Antibody variants against a Micromonospora flavin reductase

The target is flavin reductase from Micromonospora, possibly a single domain of it: MSRASRPHLPMRPLWRCRRCGAEWPCQPARLALLVEYRADRTALLIYLSTLMAEAGEQLSQLNGHAAPERLTERFLSWARAR

The starting antibody Fv has a heavy chain (HC) and a light chain (LC), each numbered sequentially: VH: QVQLQESGPGLVKPSETLSLTCTVSGFSIKDYDIHWVRQAPGKGLEWLGVIDYEGDADYNTPFTSRLTISVDTSKNQFSLKLSSVTAADTAVYYCARSLLSSLSHWGQGTLVTVSS VL: EIVLTQSPDFQSVTPKEKVTITCRASQSVDVDLHWYQQKPDQSPKLLIKHAIQLASGIPSRFSGSGSGTDFTLTINSLEAEDAATYYCQQSFDDPWTFGQGTKLEIK

The predicted pose of the binder on its target:
Amino acid sequence: MSRASRPHLPMRPLWRCRRCGAEWPCQPARLALLVEYRADRTALLIYLSTLMAEAGEQLSQLNGHAAPERLTERFLSWARAR
Amino acid sequence: QVQLQESGPGLVKPSETLSLTCTVSGFSIKDYDIHWVRQAPGKGLEWLGVIDYEGDADYNTPFTSRLTISVDTSKNQFSLKLSSVTAADTAVYYCARSLLSSLSHWGQGTLVTVSS
Amino acid sequence: EIVLTQSPDFQSVTPKEKVTITCRASQSVDVDLHWYQQKPDQSPKLLIKHAIQLASGIPSRFSGSGSGTDFTLTINSLEAEDAATYYCQQSFDDPWTFGQGTKLEIK
Repeated sequence: MSRASRPHLPMRPLWRCRRCGAEWPCQPARLALLVEYRADRTALLIYLSTLMAEAGEQLSQLNGHAAPERLTERFLSWARAR
Repeated sequence: QVQLQESGPGLVKPSETLSLTCTVSGFSIKDYDIHWVRQAPGKGLEWLGVIDYEGDADYNTPFTSRLTISVDTSKNQFSLKLSSVTAADTAVYYCARSLLSSLSHWGQGTLVTVSS
Repeated sequence: EIVLTQSPDFQSVTPKEKVTITCRASQSVDVDLHWYQQKPDQSPKLLIKHAIQLASGIPSRFSGSGSGTDFTLTINSLEAEDAATYYCQQSFDDPWTFGQGTKLEIK
């Protein structure tokens, strides 16, 4: 069965990767984003912050409005400069 | 420098197979997907399909029976074959690359005319 | 399939004016909406990615806004070289689709 050629993008509302099924951003998506935004880290952080806010709302609704754990680590920490 | 360049015959007869090549340079094909997009004269853009360096392809639904996209990694070349062409397939054909979602770099395009 | 409808189809504008082009999606595409500029006899050129992010080398007079179903491309002070056709494109779901295009001409 041919794997769909769709990029490693999130499946809403669960925020799992459409291609590999891991929590999004999965490792391949993280690497792709670092490459795509290598010249503009600020733009990457803005984009990821937008997605983090959306994911936080959707995941909270799925879990009885409990705040999802570790969203900043999941969406942003790996993209900040070391 | 990132470059994509389409090549192939500009004239194809009806019922035959349209065959194009996209030669790429300036980036590792392991990291990017290659898309084919066409534009009939005076019309908008139509997404045809996508392929990765492993040869995994996906096609726009109307083309699944006629379209094949392939890759030759040893030559940094991606190929498009569209069988059983008609005048409706006359268009400028582009290849473009993406990492996740936007088509950041495009070839110059090549016009293919389907005519008797 | 997600249909993208642009408005207007055509606009004739005076230099230095503000231009607004809209793209409406038939269902939510979140922020996976991109804008391209195409001049006659040229390839499309990426202007805006992910709804709001200016692509590399694009002048700051271009900006994008929106999320979900309603998106806007704005040119804050039109220049003569901005005469072109503009397309939105979604990457939220297969197949990837483009809007029908908006042609801008200079008065």

All structures and outcomes described here are computed predictions, and none has been checked by experiment.

1. Changing LC Ser91 to Tyr, in CDR-L3, makes predicted binding much stronger. The serine only grazes target Leu9, whereas the tyrosine ring rests against it, probably covering nonpolar surface that a small side chain leaves exposed. Elsewhere, HC Leu100 meets target His8, LC Asp30 meets target Glu54, and LC His50 gains a hydrogen bond to target Glu36. This mutant becomes the incumbent, the design on which the next change is made.

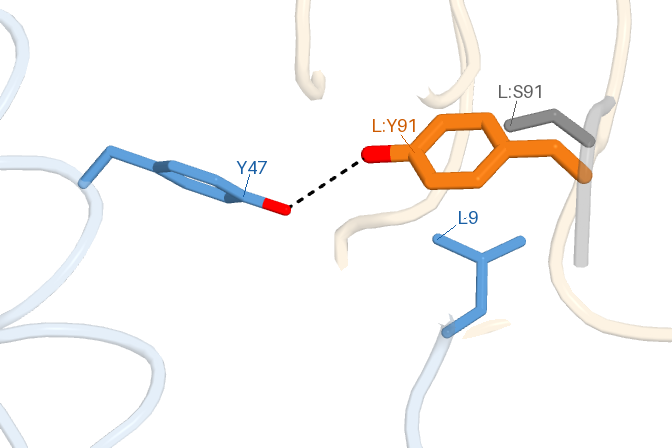
LC Ser91 to Tyr, with the old side chain in gray, the new one in orange, and target Leu9 and Tyr47 in blue. Only one of the repeated predictions is pictured each time, with dashes for its possible hydrogen bonds; a bond that most other predictions lack is treated as absent in the text.

2. With HC Leu100 to Trp, in CDR-H3, computed binding goes down. The leucine sits among target His8, Leu9, Ala32 and Leu33. Tryptophan loses Ala32 but reaches target Trp24 and Ala29 and hydrogen-bonds to target Tyr47, while LC His50 loses its bond to target Glu36. The bulky ring may disturb the surrounding fit by more than its new contacts repay. The incumbent keeps leucine.

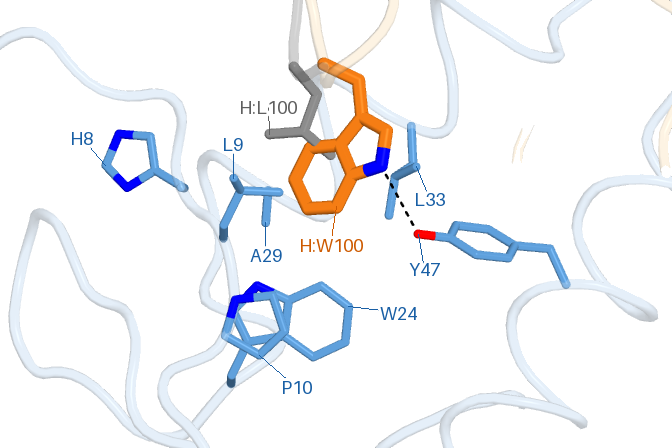
HC Leu100 to Trp, among target His8, Leu9, Trp24, Ala29, Leu33 and Tyr47.

3. HC Tyr32 to Phe, in CDR-H1, gives stronger predicted binding. The tyrosine only brushes target Val35, and phenylalanine has no lasting contact with the target, so the local contacts do not explain the gain. A salt bridge appears between LC Asp93 and target Arg18, which may reflect a small shift in how the antibody sits. The mutant becomes the incumbent.

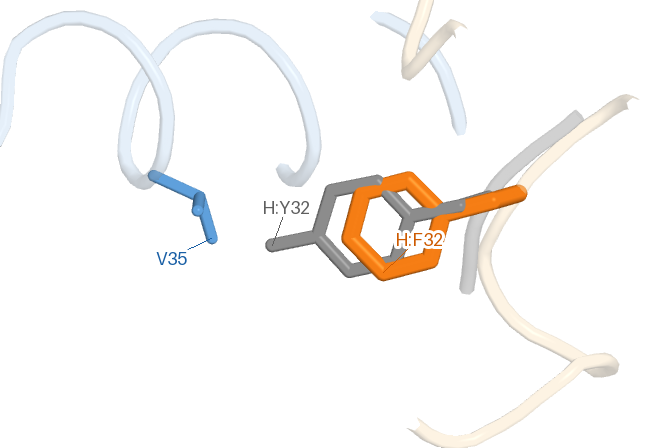
HC Tyr32 to Phe, shown with target Val35.

4. On changing LC Asp30 to Ser, in CDR-L1, computed binding goes up. The aspartate forms a salt bridge with target Arg12 but also lies close to the negative charge of target Glu54. Neutral serine hydrogen-bonds to both, so relief of the repulsion probably outweighs the lost ion pair. This change is carried forward.

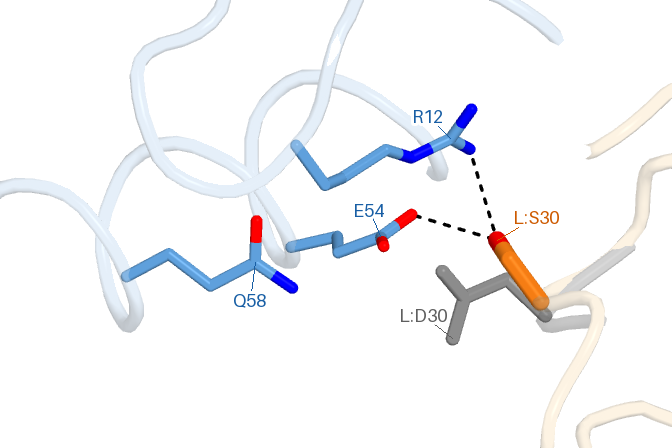
LC Asp30 to Ser, with target Arg12, Glu54 and Gln58.

5. HC Ser102 to Asn, in CDR-H3, leaves predicted binding about the same. The longer amide turns a glancing contact with target Glu36 into a hydrogen bond. That glutamate already has partners in LC Lys49 and His50, which may be why another adds little. The incumbent stands.

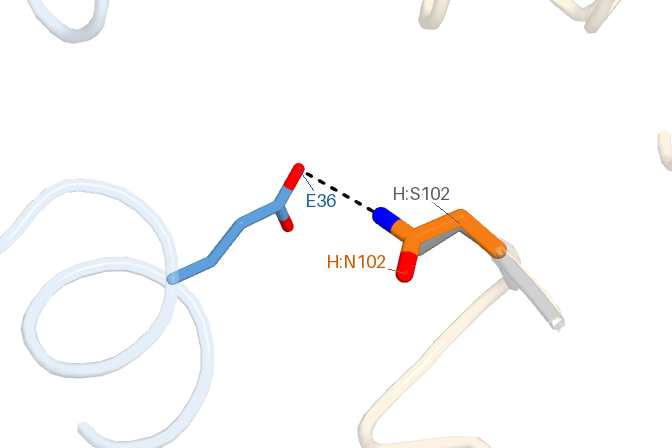
HC Ser102 to Asn, beside target Glu36.

6. After HC Val50 to Thr, in CDR-H2, computed binding is essentially unchanged. The side chains are similar in shape, and each only skims target Ser5, so the new hydroxyl finds no target partner. The salt bridge from HC Asp33 to target Arg19 disappears without evident cost. Valine is retained.

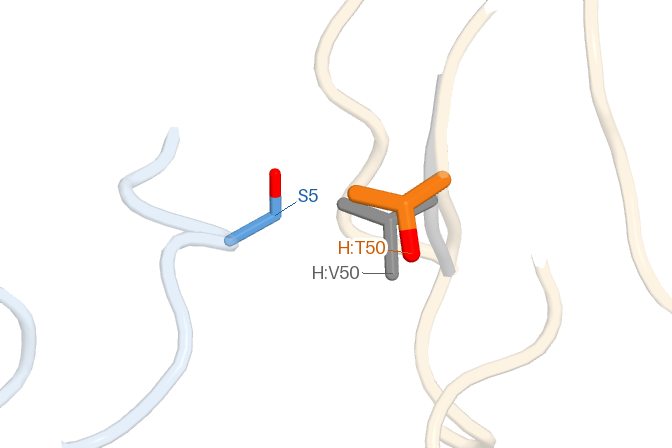
HC Val50 to Thr, shown with target Ser5.

7. Changing HC Asp33 to Tyr, in CDR-H1, makes little difference to predicted binding. The salt bridge to target Arg19 gives way to a ring that lies against target Arg6, Pro7 and Arg19, with a hydrogen bond to the Arg6 backbone. The new contacts appear to offset the lost charge pairing and no more, and the incumbent keeps aspartate.

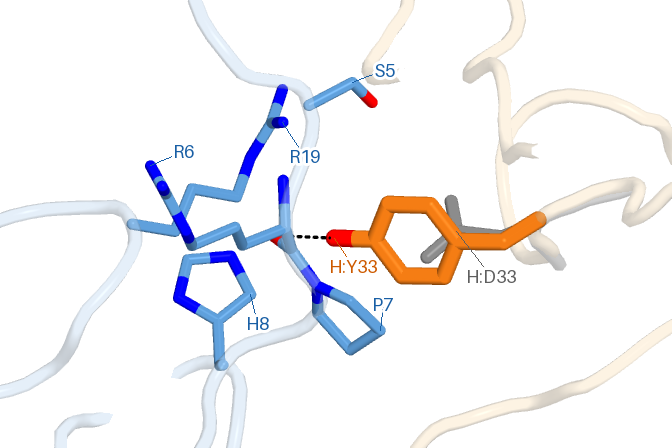
HC Asp33 to Tyr, with target Ser5, Arg6, Pro7, His8 and Arg19.

8. LC Phe92 to Ile, in CDR-L3, roughly matches the incumbent in computed binding. Both residues lean on target Arg12, suggesting that this contact does not need an aromatic ring. The mutant also has a backbone hydrogen bond to target Arg18, which brings no clear benefit. The change is not kept.

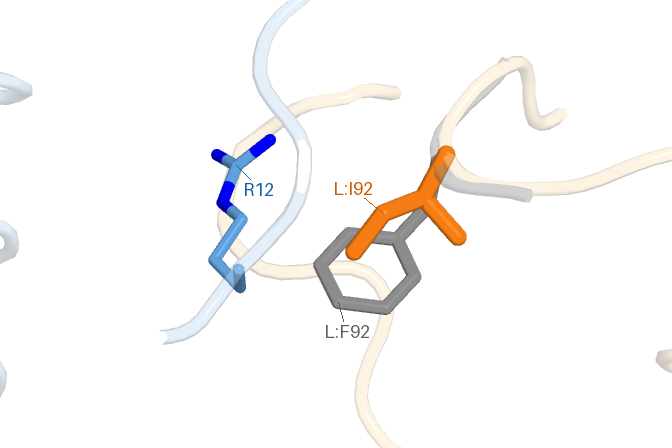
LC Phe92 to Ile, beside target Arg12.

9. With LC Phe92 to Tyr, predicted binding holds steady. The ring lies against target Arg12 as before, and the added hydroxyl makes no new bond to the target. Phenylalanine stays.

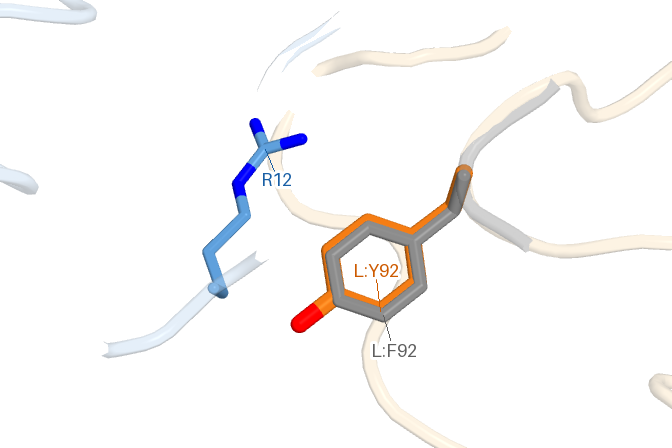
LC Phe92 to Tyr, beside target Arg12.

10. For HC Ala57 to Asn, in CDR-H2, computed binding hardly moves. Alanine is only just in reach of target Ala4 and Ser5, and asparagine makes no persistent contact. The position seems peripheral, and the incumbent is unchanged.

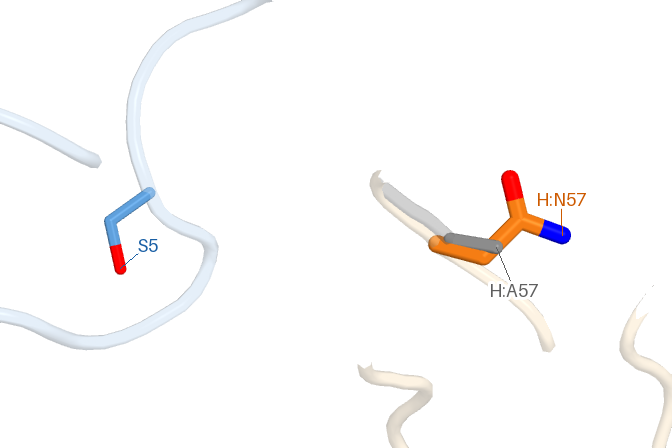
HC Ala57 to Asn, shown with target Ser5.

11. HC Asp33 to Glu yields about the same predicted binding as the incumbent. Although the charge is conserved, the longer side chain loses the salt bridge to target Arg19 and merely grazes target Pro7. Together with mutants 6 and 7, this suggests that the bridge is dispensable, perhaps because HC Asp52 also pairs with that arginine. Aspartate remains.

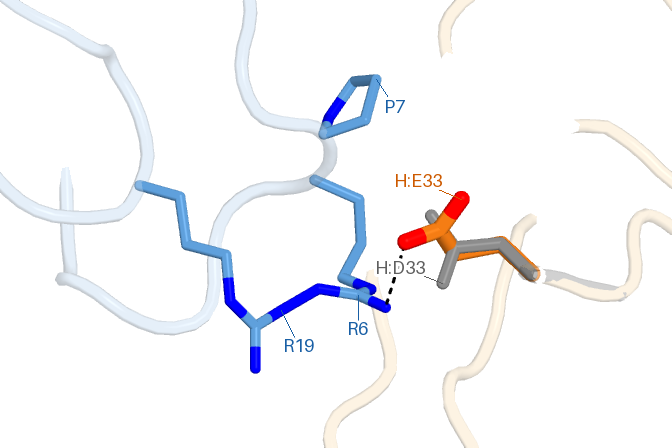
HC Asp33 to Glu, with target Arg6, Pro7 and Arg19.

12. Changing HC Asp58 to Glu, in CDR-H2, leaves computed binding level. Aspartate touches target Ala4, whereas glutamate extends to target Arg6, lying against it and forming a salt bridge. LC His50 gains contact with target Tyr37, but HC Asp33 loses its bridge to target Arg19. The new ion pair may add little because LC Asp94 already engages target Arg6. The incumbent stands.

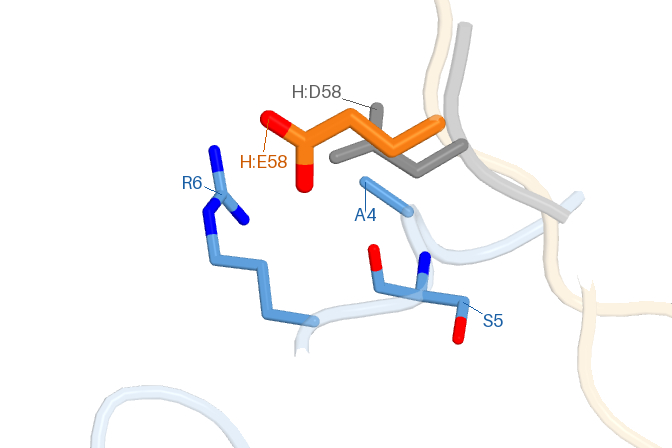
HC Asp58 to Glu, with target Ala4, Ser5 and Arg6.

13. LC Phe92 to Asn has no appreciable effect on predicted binding. The contact with target Arg12 is lost, and a backbone hydrogen bond to target Arg18 appears. Aromatic, branched and polar residues all fare alike here, so the side chain probably matters little. The change is set aside.

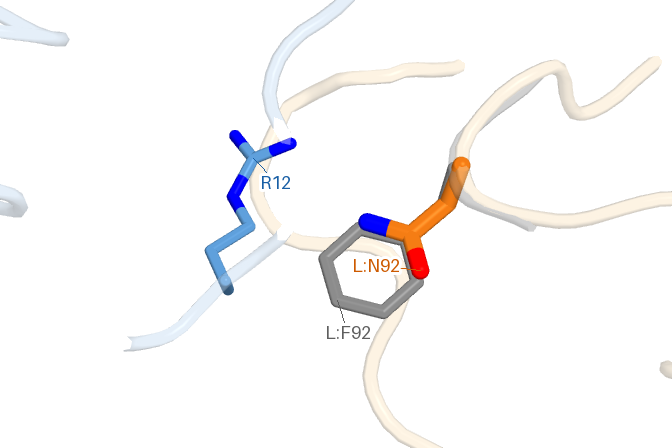
LC Phe92 to Asn, shown with target Arg12.

14. With LC Lys49 to Ile, in the framework, computed binding stays much the same. Lysine forms a salt bridge with target Glu36 and lies against target Tyr37, while isoleucine simply rests on Glu36. Hydrogen bonds from LC His50 to target Tyr47 and from LC Gln53 to target Tyr37 are lost, and LC Val31 trades target Thr50 for Tyr47. New packing of HC Leu100 with target Leu9 and of LC His50 with target Tyr37 may compensate. Lysine is retained.

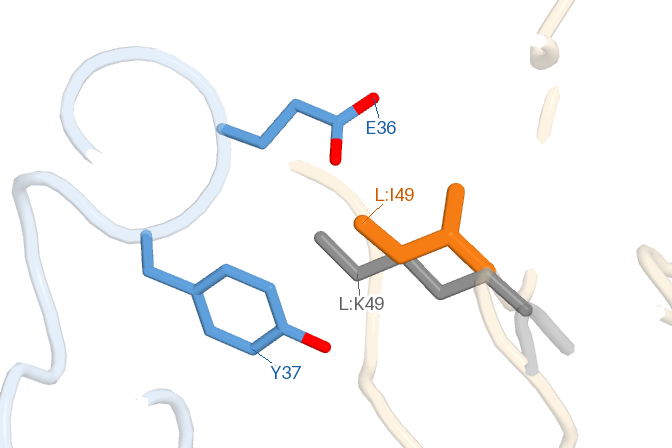
LC Lys49 to Ile, beside target Glu36 and Tyr37.

15. HC Asp56 to Thr, in CDR-H2, leaves predicted binding about where it was. Aspartate sits against target Ser5, whereas threonine has only faint contact with target Arg3 and Arg6. Neither arrangement seems to contribute much, and the incumbent stays.

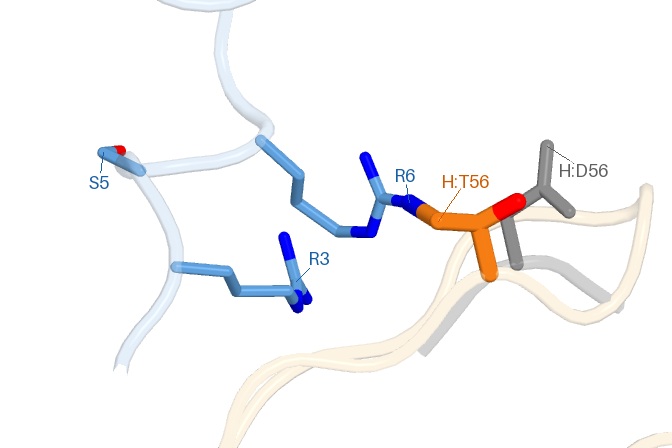
HC Asp56 to Thr, with target Arg3, Ser5 and Arg6.

The best design is mutant 4, which combines LC Ser91 to Tyr, HC Tyr32 to Phe and LC Asp30 to Ser. Its interface is modelled with confidence, and its predicted binding is much stronger than that of the starting antibody. Its sequence is: VH: QVQLQESGPGLVKPSETLSLTCTVSGFSIKDFDIHWVRQAPGKGLEWLGVIDYEGDADYNTPFTSRLTISVDTSKNQFSLKLSSVTAADTAVYYCARSLLSSLSHWGQGTLVTVSS VL: EIVLTQSPDFQSVTPKEKVTITCRASQSVSVDLHWYQQKPDQSPKLLIKHAIQLASGIPSRFSGSGSGTDFTLTINSLEAEDAATYYCQQYFDDPWTFGQGTKLEIK

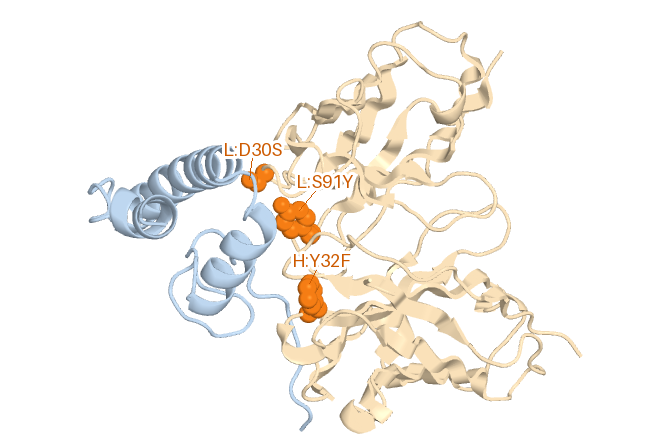
The final complex, with the target in pale blue, the antibody in pale orange and the side chains that differ from the start as orange spheres.

Against this target, the predictions favor close nonpolar packing supported by polar contacts. LC 91 does much better with a tyrosine than with a small serine, covering target Leu9 and, in the final model, hydrogen-bonding to target Tyr47. HC Leu99 and Leu100 cover the helical target surface around Ala32, with leucine preferred to tryptophan at HC 100. A small, neutral hydrogen-bonding residue suits LC 30, near the opposite charges of target Arg12 and Glu54. Phenylalanine is preferred to tyrosine at HC 32, for unclear reasons.

Around these positions, LC His50 and Gln53 hydrogen-bond to target Tyr37, and acidic residues meet the target's arginines: HC Asp52 pairs with Arg19, and LC Asp32, Asp93 and Asp94 pair with Arg12, Arg18 and Arg6, respectively. These residues and HC Leu99 are not varied, so their importance is inferred from the model alone. HC 33, 50, 56, 57, 58 and 102 and LC 49 and 92 tolerate the changes tried without gaining from them. The predictions argue against excess bulk at HC 100, against a negative charge beside target Glu54, and against assuming that an extra hydrogen bond or salt bridge will improve a design.